Antibody Fv design against a cyanobacterial NfeD-like domain

The binder covered a patch of strands and loops on the NfeD-like C-terminal domain-containing protein of an unclassified Cyanobacteriota, where hydrophobic side chains lay beside an acidic stretch. All structures were modelled, so every effect on binding is a prediction rather than a measurement.

Target: MMMLLPKTNSLDYAIVDKPIALHQPGRIKYQGTYWKAALADPSCERIEVGESVRVVDRQGITLLVTPVSFESV

Starting Fv: VH: QVQLVQSGAEVKKPGASVKVSCKVSGYTDTFYYVHWVRQAPGKGLEWMGGFVINIDFAIYAQKFQGRVTMTEDTSTDTAYMELSSLRSEDTAVYYCATLLAAAIRQALLDPWGQGTLVTVSS VL: QSVVTQPPSVSAAPGQKVTISCSGSSSNIGRYGVSWYQQLPGTAPKLLIYDNNKRPSGIPDRFSGSKSGTSATLGITGLQTGDEADYYCGTRDSSGSSIVFGGGTKLTVL

A model of the two together, with the target as the first chain:
Amino acid sequence: MMMLLPKTNSLDYAIVDKPIALHQPGRIKYQGTYWKAALADPSCERIEVGESVRVVDRQGITLLVTPVSFESV
Amino acid sequence: QVQLVQSGAEVKKPGASVKVSCKVSGYTDTFYYVHWVRQAPGKGLEWMGGFVINIDFAIYAQKFQGRVTMTEDTSTDTAYMELSSLRSEDTAVYYCATLLAAAIRQALLDPWGQGTLVTVSS
Amino acid sequence: QSVVTQPPSVSAAPGQKVTISCSGSSSNIGRYGVSWYQQLPGTAPKLLIYDNNKRPSGIPDRFSGSKSGTSATLGITGLQTGDEADYYCGTRDSSGSSIVFGGGTKLTVL
Repeated sequence: MMMLLPKTNSLDYAIVDKPIALHQPGRIKYQGTYWKAALADPSCERIEVGESVRVVDRQGITLLVTPVSFESV
Repeated sequence: QVQLVQSGAEVKKPGASVKVSCKVSGYTDTFYYVHWVRQAPGKGLEWMGGFVINIDFAIYAQKFQGRVTMTEDTSTDTAYMELSSLRSEDTAVYYCATLLAAAIRQALLDPWGQGTLVTVSS
Repeated sequence: QSVVTQPPSVSAAPGQKVTISCSGSSSNIGRYGVSWYQQLPGTAPKLLIYDNNKRPSGIPDRFSGSKSGTSATLGITGLQTGDEADYYCGTRDSSGSSIVFGGGTKLTVL
């Protein structure tokens, strides 16, 4: 079985390289390089290494991210 | 339909390297892991690591850190796993399997390649 | 030793029900979804169950899954001789970004 996601070209998506927690910025691989990253939404407590995130904003040198959730179609 | 087709069986001597390929068809625009899982004769499944297609990001199992490299060739939709400094205990069937990156929390590996037997013998 | 454990073997007669357990911890089964794989002799593993209890298309409903706490269970009803295989549970472990598998359970249909 193969589940479909919405079409993406990876421009807005990144993979977590160091965990991101509330008040604890982590690191993502985004567009070929590594960036400091923080949670965009405080209701998400932690994103682990290897999880996918969407970059939704930027504050200085820190990218703000939300987790990408898998949905069965 | 996504299909994973792996390269053929290999016989290697200790100390050599092996590079197994996994051609992915049926994907075009979605990023995903290709995970590599091996199975020694008569033994269980052992996760080796995963590589995120189109992101160029790898995570390796600690046991294999330093000996394994996972890469891709996006022009041919092919993932590679290279294992160096081979030992007899590396004799196993090596599988590739896909996992949507958003589904890592669900550990959903589907589909799997047919497997590649690597035999390491003197 | 796998950090997620399964009985090494189970058996039952054709037509009967069997369950296969998968025991872990709060860092894996207690936190993440559990998948189940069937490996018929000489073949690649095949996904049976994902996210604890969901069946992919093409898997008959006599295969079922559940999770309680840090343990998961695969149920197979109406056993057939073609169900003889090795069965693996899989999950994620938050202590790393790894996929972890149980040690496998050989099902014999007698």

Numbering is sequential along each chain. Binder residues are marked heavy or light, and unmarked residues are the target's. At the start, heavy CDR-H1 and CDR-H2 covered Y13, I15 and K29, CDR-H3 reached E51 and F70, and the light chain met E48 and V49. Each round modified the parent, the best design so far.

1. Heavy F31L (CDR-H1) and heavy Q106M (CDR-H3) replaced residues resting on Y13 and F70, respectively. The variant was predicted to bind better and became the parent. Both contacts persisted, heavy L31 added a backbone hydrogen bond to T8, and light R92 leaned on E51. Nonpolar methionine may have suited the F70 ring, though neither change was isolated.

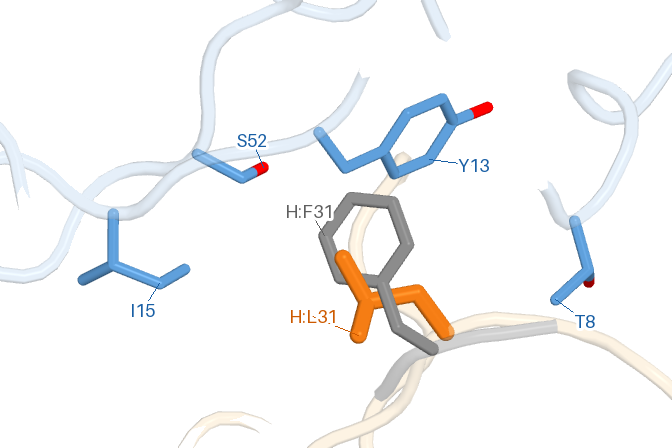
Heavy F31L near T8, Y13 and I15, with the old side chain gray, the new one orange and target residues blue. Only one of the repeated predictions is pictured each time, with dashes for its possible hydrogen bonds; some don't hold up in repeat predictions, and the text doesn't count them.

2. Heavy Y33L (CDR-H1) removed a tyrosine that touched I15 and hydrogen-bonded to the G50 backbone, while heavy I59M (CDR-H2) altered a contact with V49. The predicted outcome for target engagement was a large loss. No reliable complex emerged. Leucine cannot supply a side-chain hydrogen bond, which was one plausible cause.

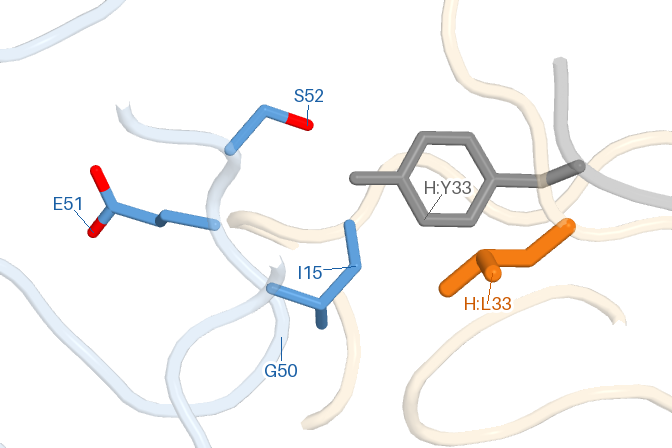
Heavy Y33L near I15, G50, E51 and S52.

3. Heavy R105Y (CDR-H3) removed salt bridges to E45 and E51. Light R31K (CDR-L1) replaced an arginine bonded to E48 and the R46 backbone. Following these changes, the binder was expected to bind far less tightly, and its placement was uncertain. Lysine kept its charge, so suspicion fell mainly on the neutral tyrosine facing glutamates.

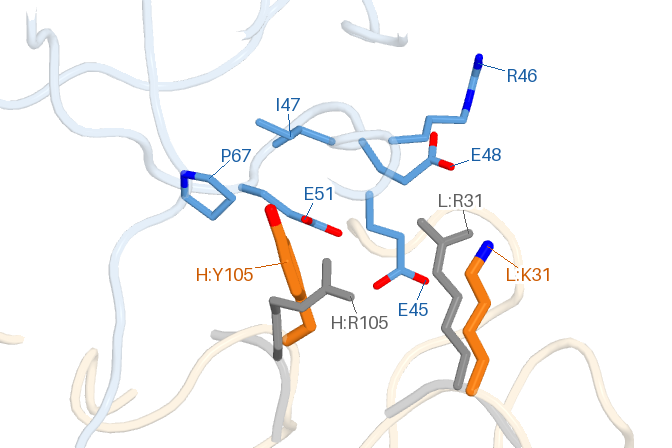
Heavy R105Y and light R31K, laid onto the parent's pose, near E45, R46, E48 and E51.

4. Heavy L31F replaced the leucine contacting T8 and Y13, and light Y32D (CDR-L1) removed a hydrogen bond to E51. This variant was predicted to bind worse and could not be placed with confidence. Aspartate beside E51 would invite repulsion, making it the likelier culprit.

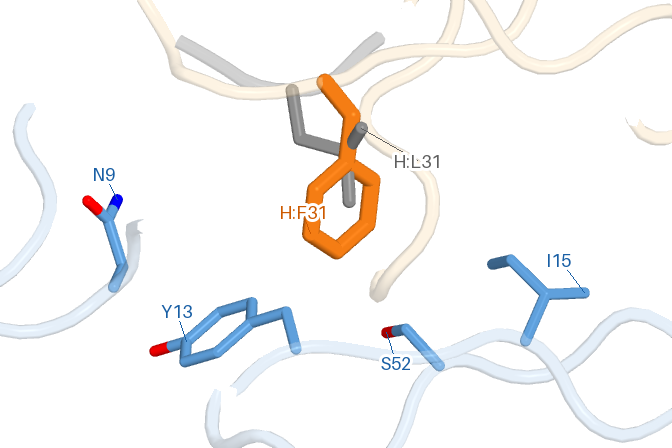
Heavy L31F near N9, Y13, I15 and S52.

5. Heavy L31F, again at the T8 and Y13 contact, came with heavy A101P (CDR-H3), where alanine's backbone had bonded to S52, and light G96S (CDR-L3), which had no lasting contact. The predicted outcome was an improvement, and all three were kept. Heavy F31 spread across S10, Y13 and I15, heavy P101 met Y13, and heavy Y33 bonded to S52. Proline may have stiffened the loop while adding nonpolar contact.

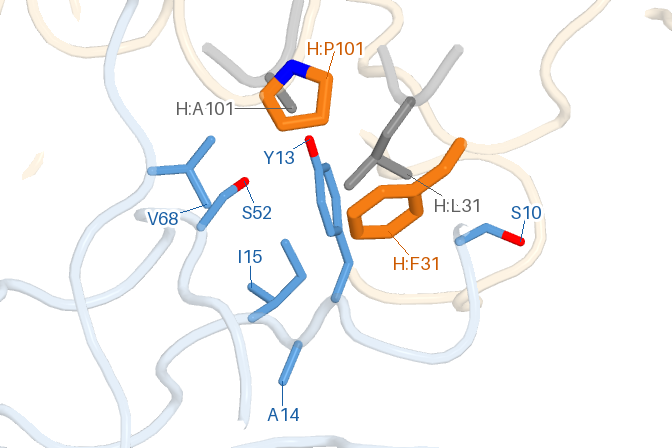
Heavy L31F and A101P near S10, Y13, I15 and S52.

6. Heavy F31M replaced the ring covering S10, Y13 and I15, and heavy L99A (CDR-H3) trimmed a residue without steady target contact. Tighter binding was predicted, making this the new parent. The binder shifted, and heavy M31 retained only Y13. Heavy F57 settled against G50 and heavy R105 against E51, while heavy Y33 let go of S52 and heavy L100 of L5. The smaller alanine may have let the loop reseat.

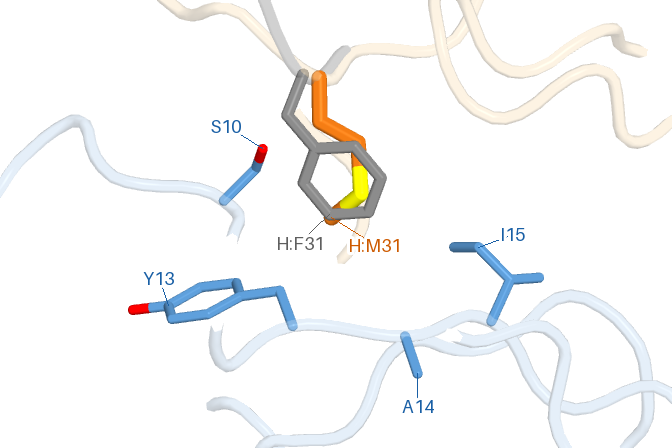
Heavy F31M near S10, Y13 and I15.

7. Heavy L108Y (CDR-H3) enlarged a residue lying against F70, and light K54H (CDR-L2) replaced one grazing S72. The variant was expected to bind far worse. The tyrosine met M1 and M3 instead, the histidine made no lasting contact, and light Y50 lost F70. Disrupted packing around F70 was the likely cost.

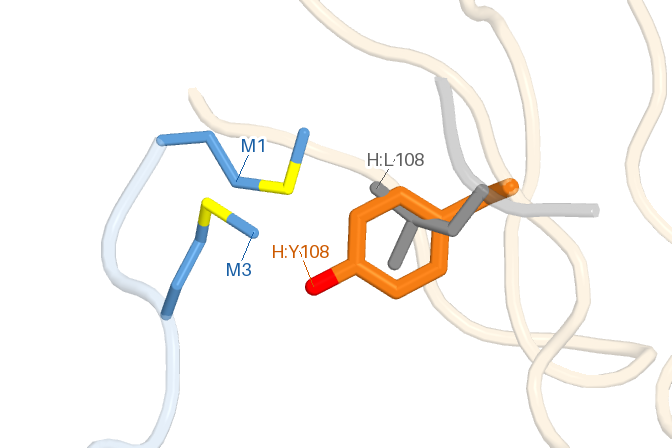
Heavy L108Y near M1 and M3, with the parent laid onto the new pose.

8. Heavy D29E (CDR-H1) lengthened a residue with no steady contact, and heavy D56V (CDR-H2) replaced one whose backbone bonded to K29. Predicted engagement was essentially unchanged, so the parent stayed. The glutamate brushed L4 and T8. Valine kept the K29 bond, suggesting that the backbone mattered more here than the charge.

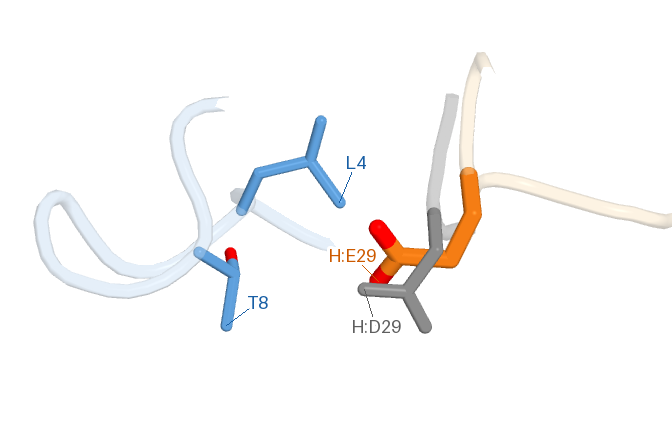
Heavy D29E near L4 and T8.

9. Heavy F57I (CDR-H2) removed a ring spanning I15, D17, K29 and G50, and heavy I59A shortened the contact with V49. Following these changes, much weaker binding was expected, and no dependable pose was found. Together they probably stripped too much hydrophobic surface from CDR-H2.

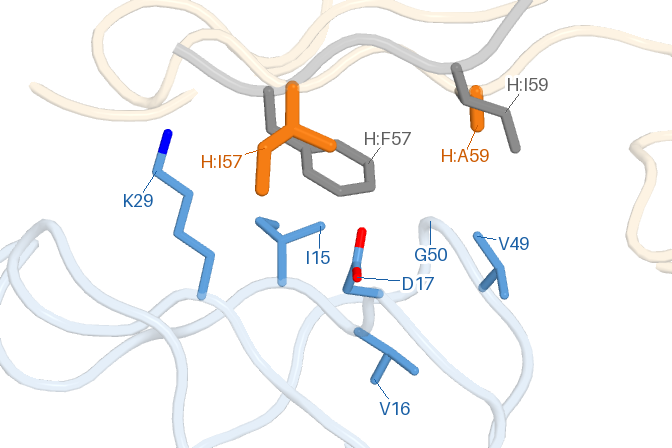
Heavy F57I and I59A near I15, D17, K29, V49 and G50.

10. Heavy V52W (CDR-H2) enlarged a residue against I15, while heavy F57L replaced that same broad ring. The variant was predicted to bind far worse. The binder moved, tryptophan still met I15, and leucine reached only I15 and K29. New contacts elsewhere with L5, S10 and I15 did not compensate. Crowding, loss of the ring, or both could have been responsible.

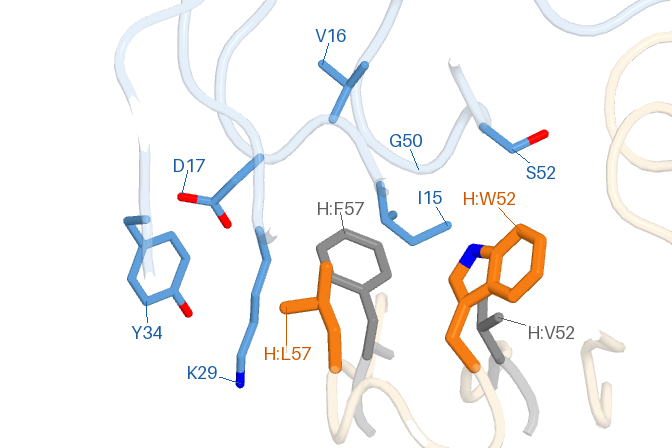
Heavy V52W and F57L near I15, D17, K29 and G50.

11. Heavy Y33F deleted the hydroxyl bonded to the G50 backbone, and light S94N (CDR-L3) altered a contact with E48. The predicted outcome was a large loss. Both new residues only skimmed the target. Heavy P101 gained I15, but heavy F57 lost G50 and light R31 lost its bond to R46. Read with round 2, this suggested that the hydroxyl anchored the interface.

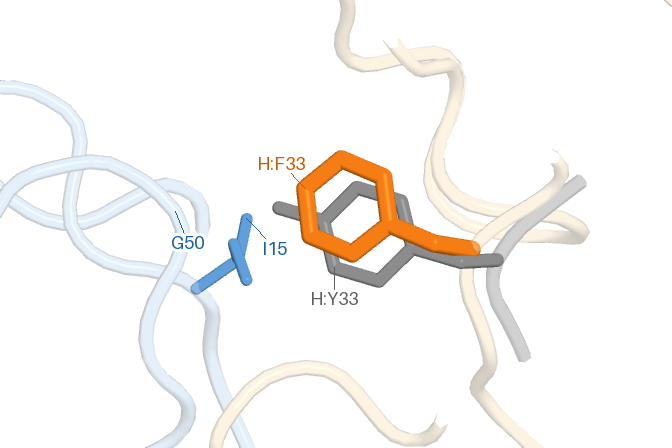
Heavy Y33F near I15 and G50.

12. Heavy D29Y changed a residue without regular contact, and heavy A102N (CDR-H3) replaced an alanine nestled against V68 and F70. Afterwards, the binder was expected to bind less tightly. In a shifted pose, the tyrosine reached F70 and the E71 backbone, but asparagine made only glancing contacts, and heavy I55, F57 and I104 lost interactions with K29, G50 and E51, respectively. A larger, polar residue may have fitted poorly in alanine's hydrophobic niche.

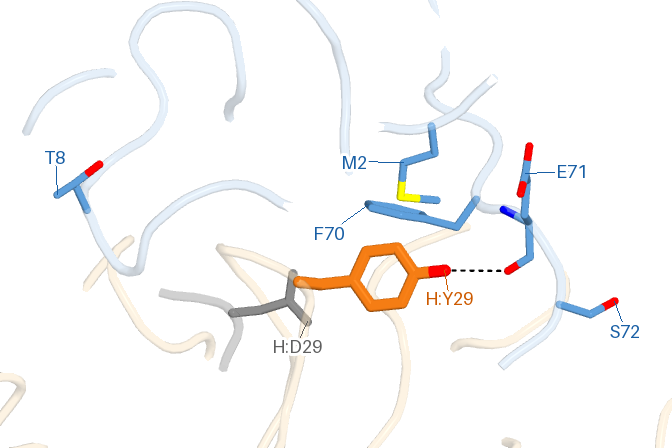
Heavy D29Y near F70, E71 and S72.

13. Heavy I59L altered the V49 contact, light R31N removed bonds to E45, R46 and E48, and light S94D replaced a serine against E48. The variant was predicted to bind about equally well, and the parent stayed. The pose shifted, leucine grazed V49 and G50, asparagine disengaged, and aspartate sat near the like-charged E48. Light Y32 and R92 also lost bonds to E51, and light Y50 left F70. The contacts did not explain this tolerance.

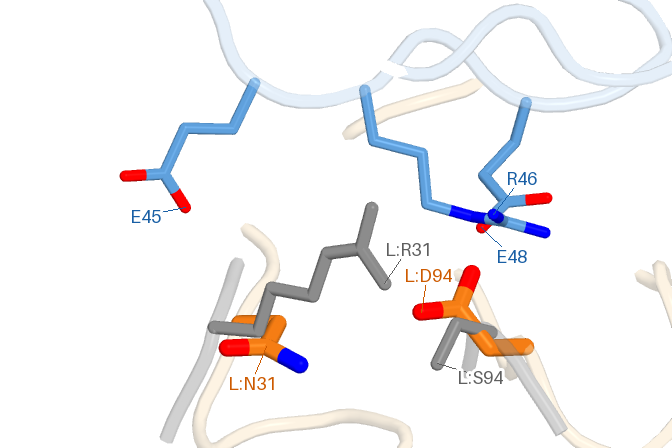
Light R31N and S94D near E45, R46 and E48.

14. Light R31H replaced the same arginine at E45, R46 and E48, and light Y50F removed the hydroxyl from a framework ring against F70. Predicted engagement hardly moved, and neither change was kept. Histidine only brushed E45, while phenylalanine touched M3, F70 and S72. Light R31's salt bridges again looked dispensable, perhaps because solvent exposure weakened them.

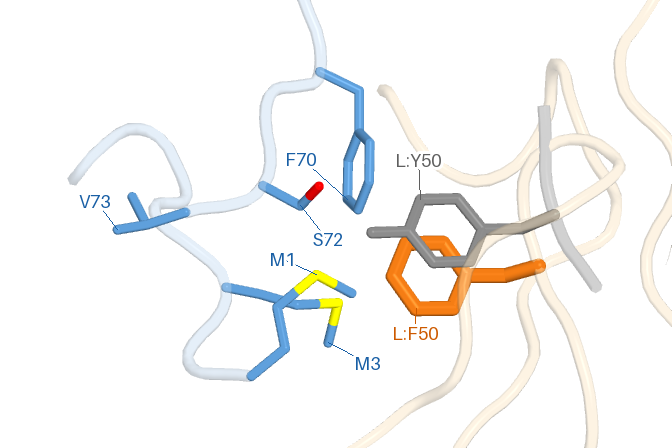
Light Y50F near M3, F70 and S72.

15. Heavy T30E (CDR-H1) replaced a threonine grazing T8 and S10, and heavy M31F changed the residue against Y13. Following these changes, tighter binding was predicted, and the variant became the parent. Glutamate made no steady contact, phenylalanine stayed on Y13, and heavy I55 gained I15. Since exchanges at heavy 31 had accompanied gains in both directions, the ring alone could not be credited.

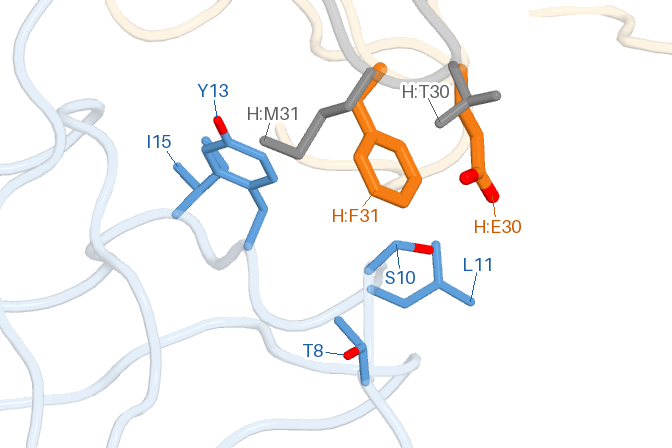
Heavy T30E and M31F near T8, S10 and Y13.

16. Heavy V52G removed a side chain against I15, heavy I55L (CDR-H2) reshaped one contacting I15 and K29, and light S94A altered the E48 contact. The variant was expected to bind far worse and yielded no trustworthy pose. Glycine may have left a gap over I15 and loosened the loop, though the other changes could have contributed.

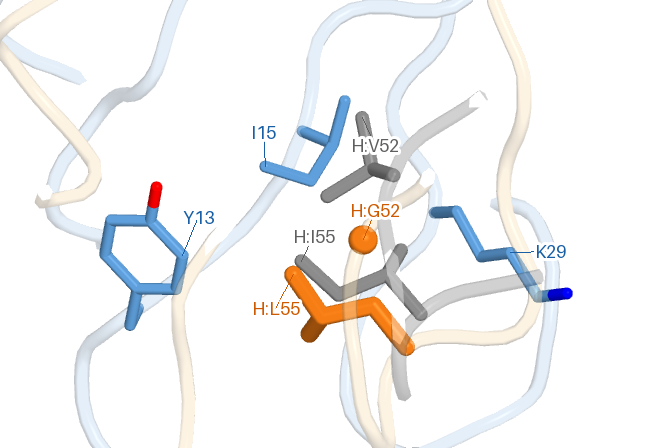
Heavy V52G and I55L near Y13, I15 and K29.

17. Heavy M106Y replaced the methionine against F70, and light S97W (CDR-L3) enlarged a serine just reaching V49. The predicted outcome was a loss. Tyrosine kept F70, and tryptophan touched P19, E48 and V49 and hydrogen-bonded to E48, but light R92 no longer lay against E51. The added bulk may have disturbed the fit there.

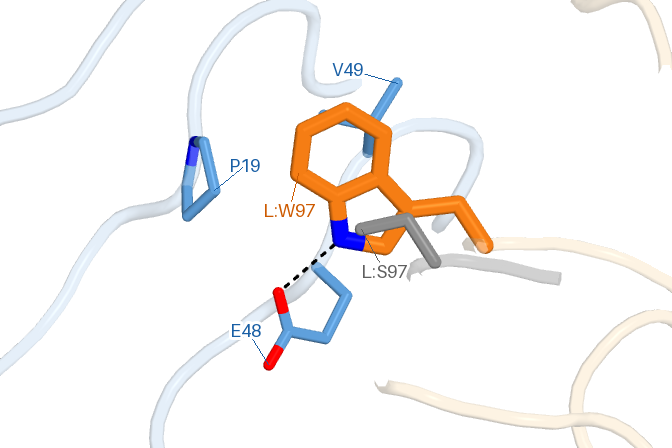
Light S97W near P19, E48 and V49.

The round 15 design was best overall, with a confidently modelled interface and far better predicted binding than the start. It carried heavy T30E, L99A, A101P and Q106M and light G96S, with heavy 31 back at phenylalanine.

Final Fv: VH: QVQLVQSGAEVKKPGASVKVSCKVSGYTDEFYYVHWVRQAPGKGLEWMGGFVINIDFAIYAQKFQGRVTMTEDTSTDTAYMELSSLRSEDTAVYYCATALPAAIRMALLDPWGQGTLVTVSS VL: QSVVTQPPSVSAAPGQKVTISCSGSSSNIGRYGVSWYQQLPGTAPKLLIYDNNKRPSGIPDRFSGSKSGTSATLGITGLQTGDEADYYCGTRDSSSSSIVFGGGTKLTVL

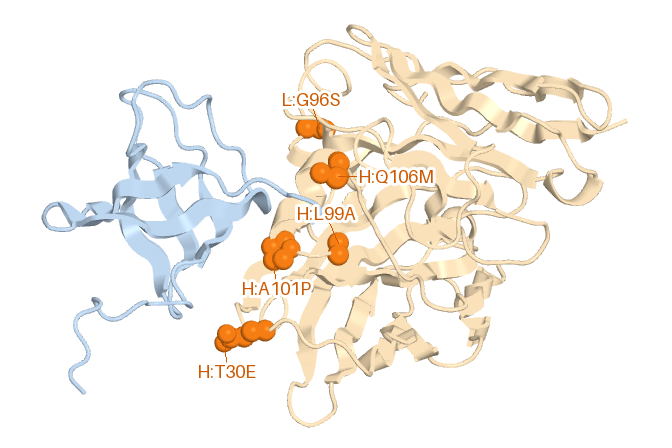
The final complex, with the target pale blue, the binder pale orange and side chains differing from the start as orange spheres.

Although changes were never tested singly, the predictions favored close hydrophobic cover on two patches. Around Y13, I15 and V49, that meant a sizeable nonpolar residue at heavy 31, valine at heavy 52, an aromatic ring at heavy 57, and isoleucine or leucine at heavy 59. Around V68 and F70, it meant alanine at heavy 102, methionine at heavy 106, leucine at heavy 108 and a ring at light 50.

The favored polar anchors were the heavy Y33 hydroxyl on the G50 backbone, the backbones of heavy 55 and 56 on K29, and heavy R105, light R92 and light Y32 around E51. Light R31 and the charge at heavy 56 appeared replaceable. The predictions argued against losing the heavy Y33 hydroxyl or the heavy R105 charge, placing an acid beside E51, hollowing out CDR-H2, or adding bulky rings merely to gain contacts.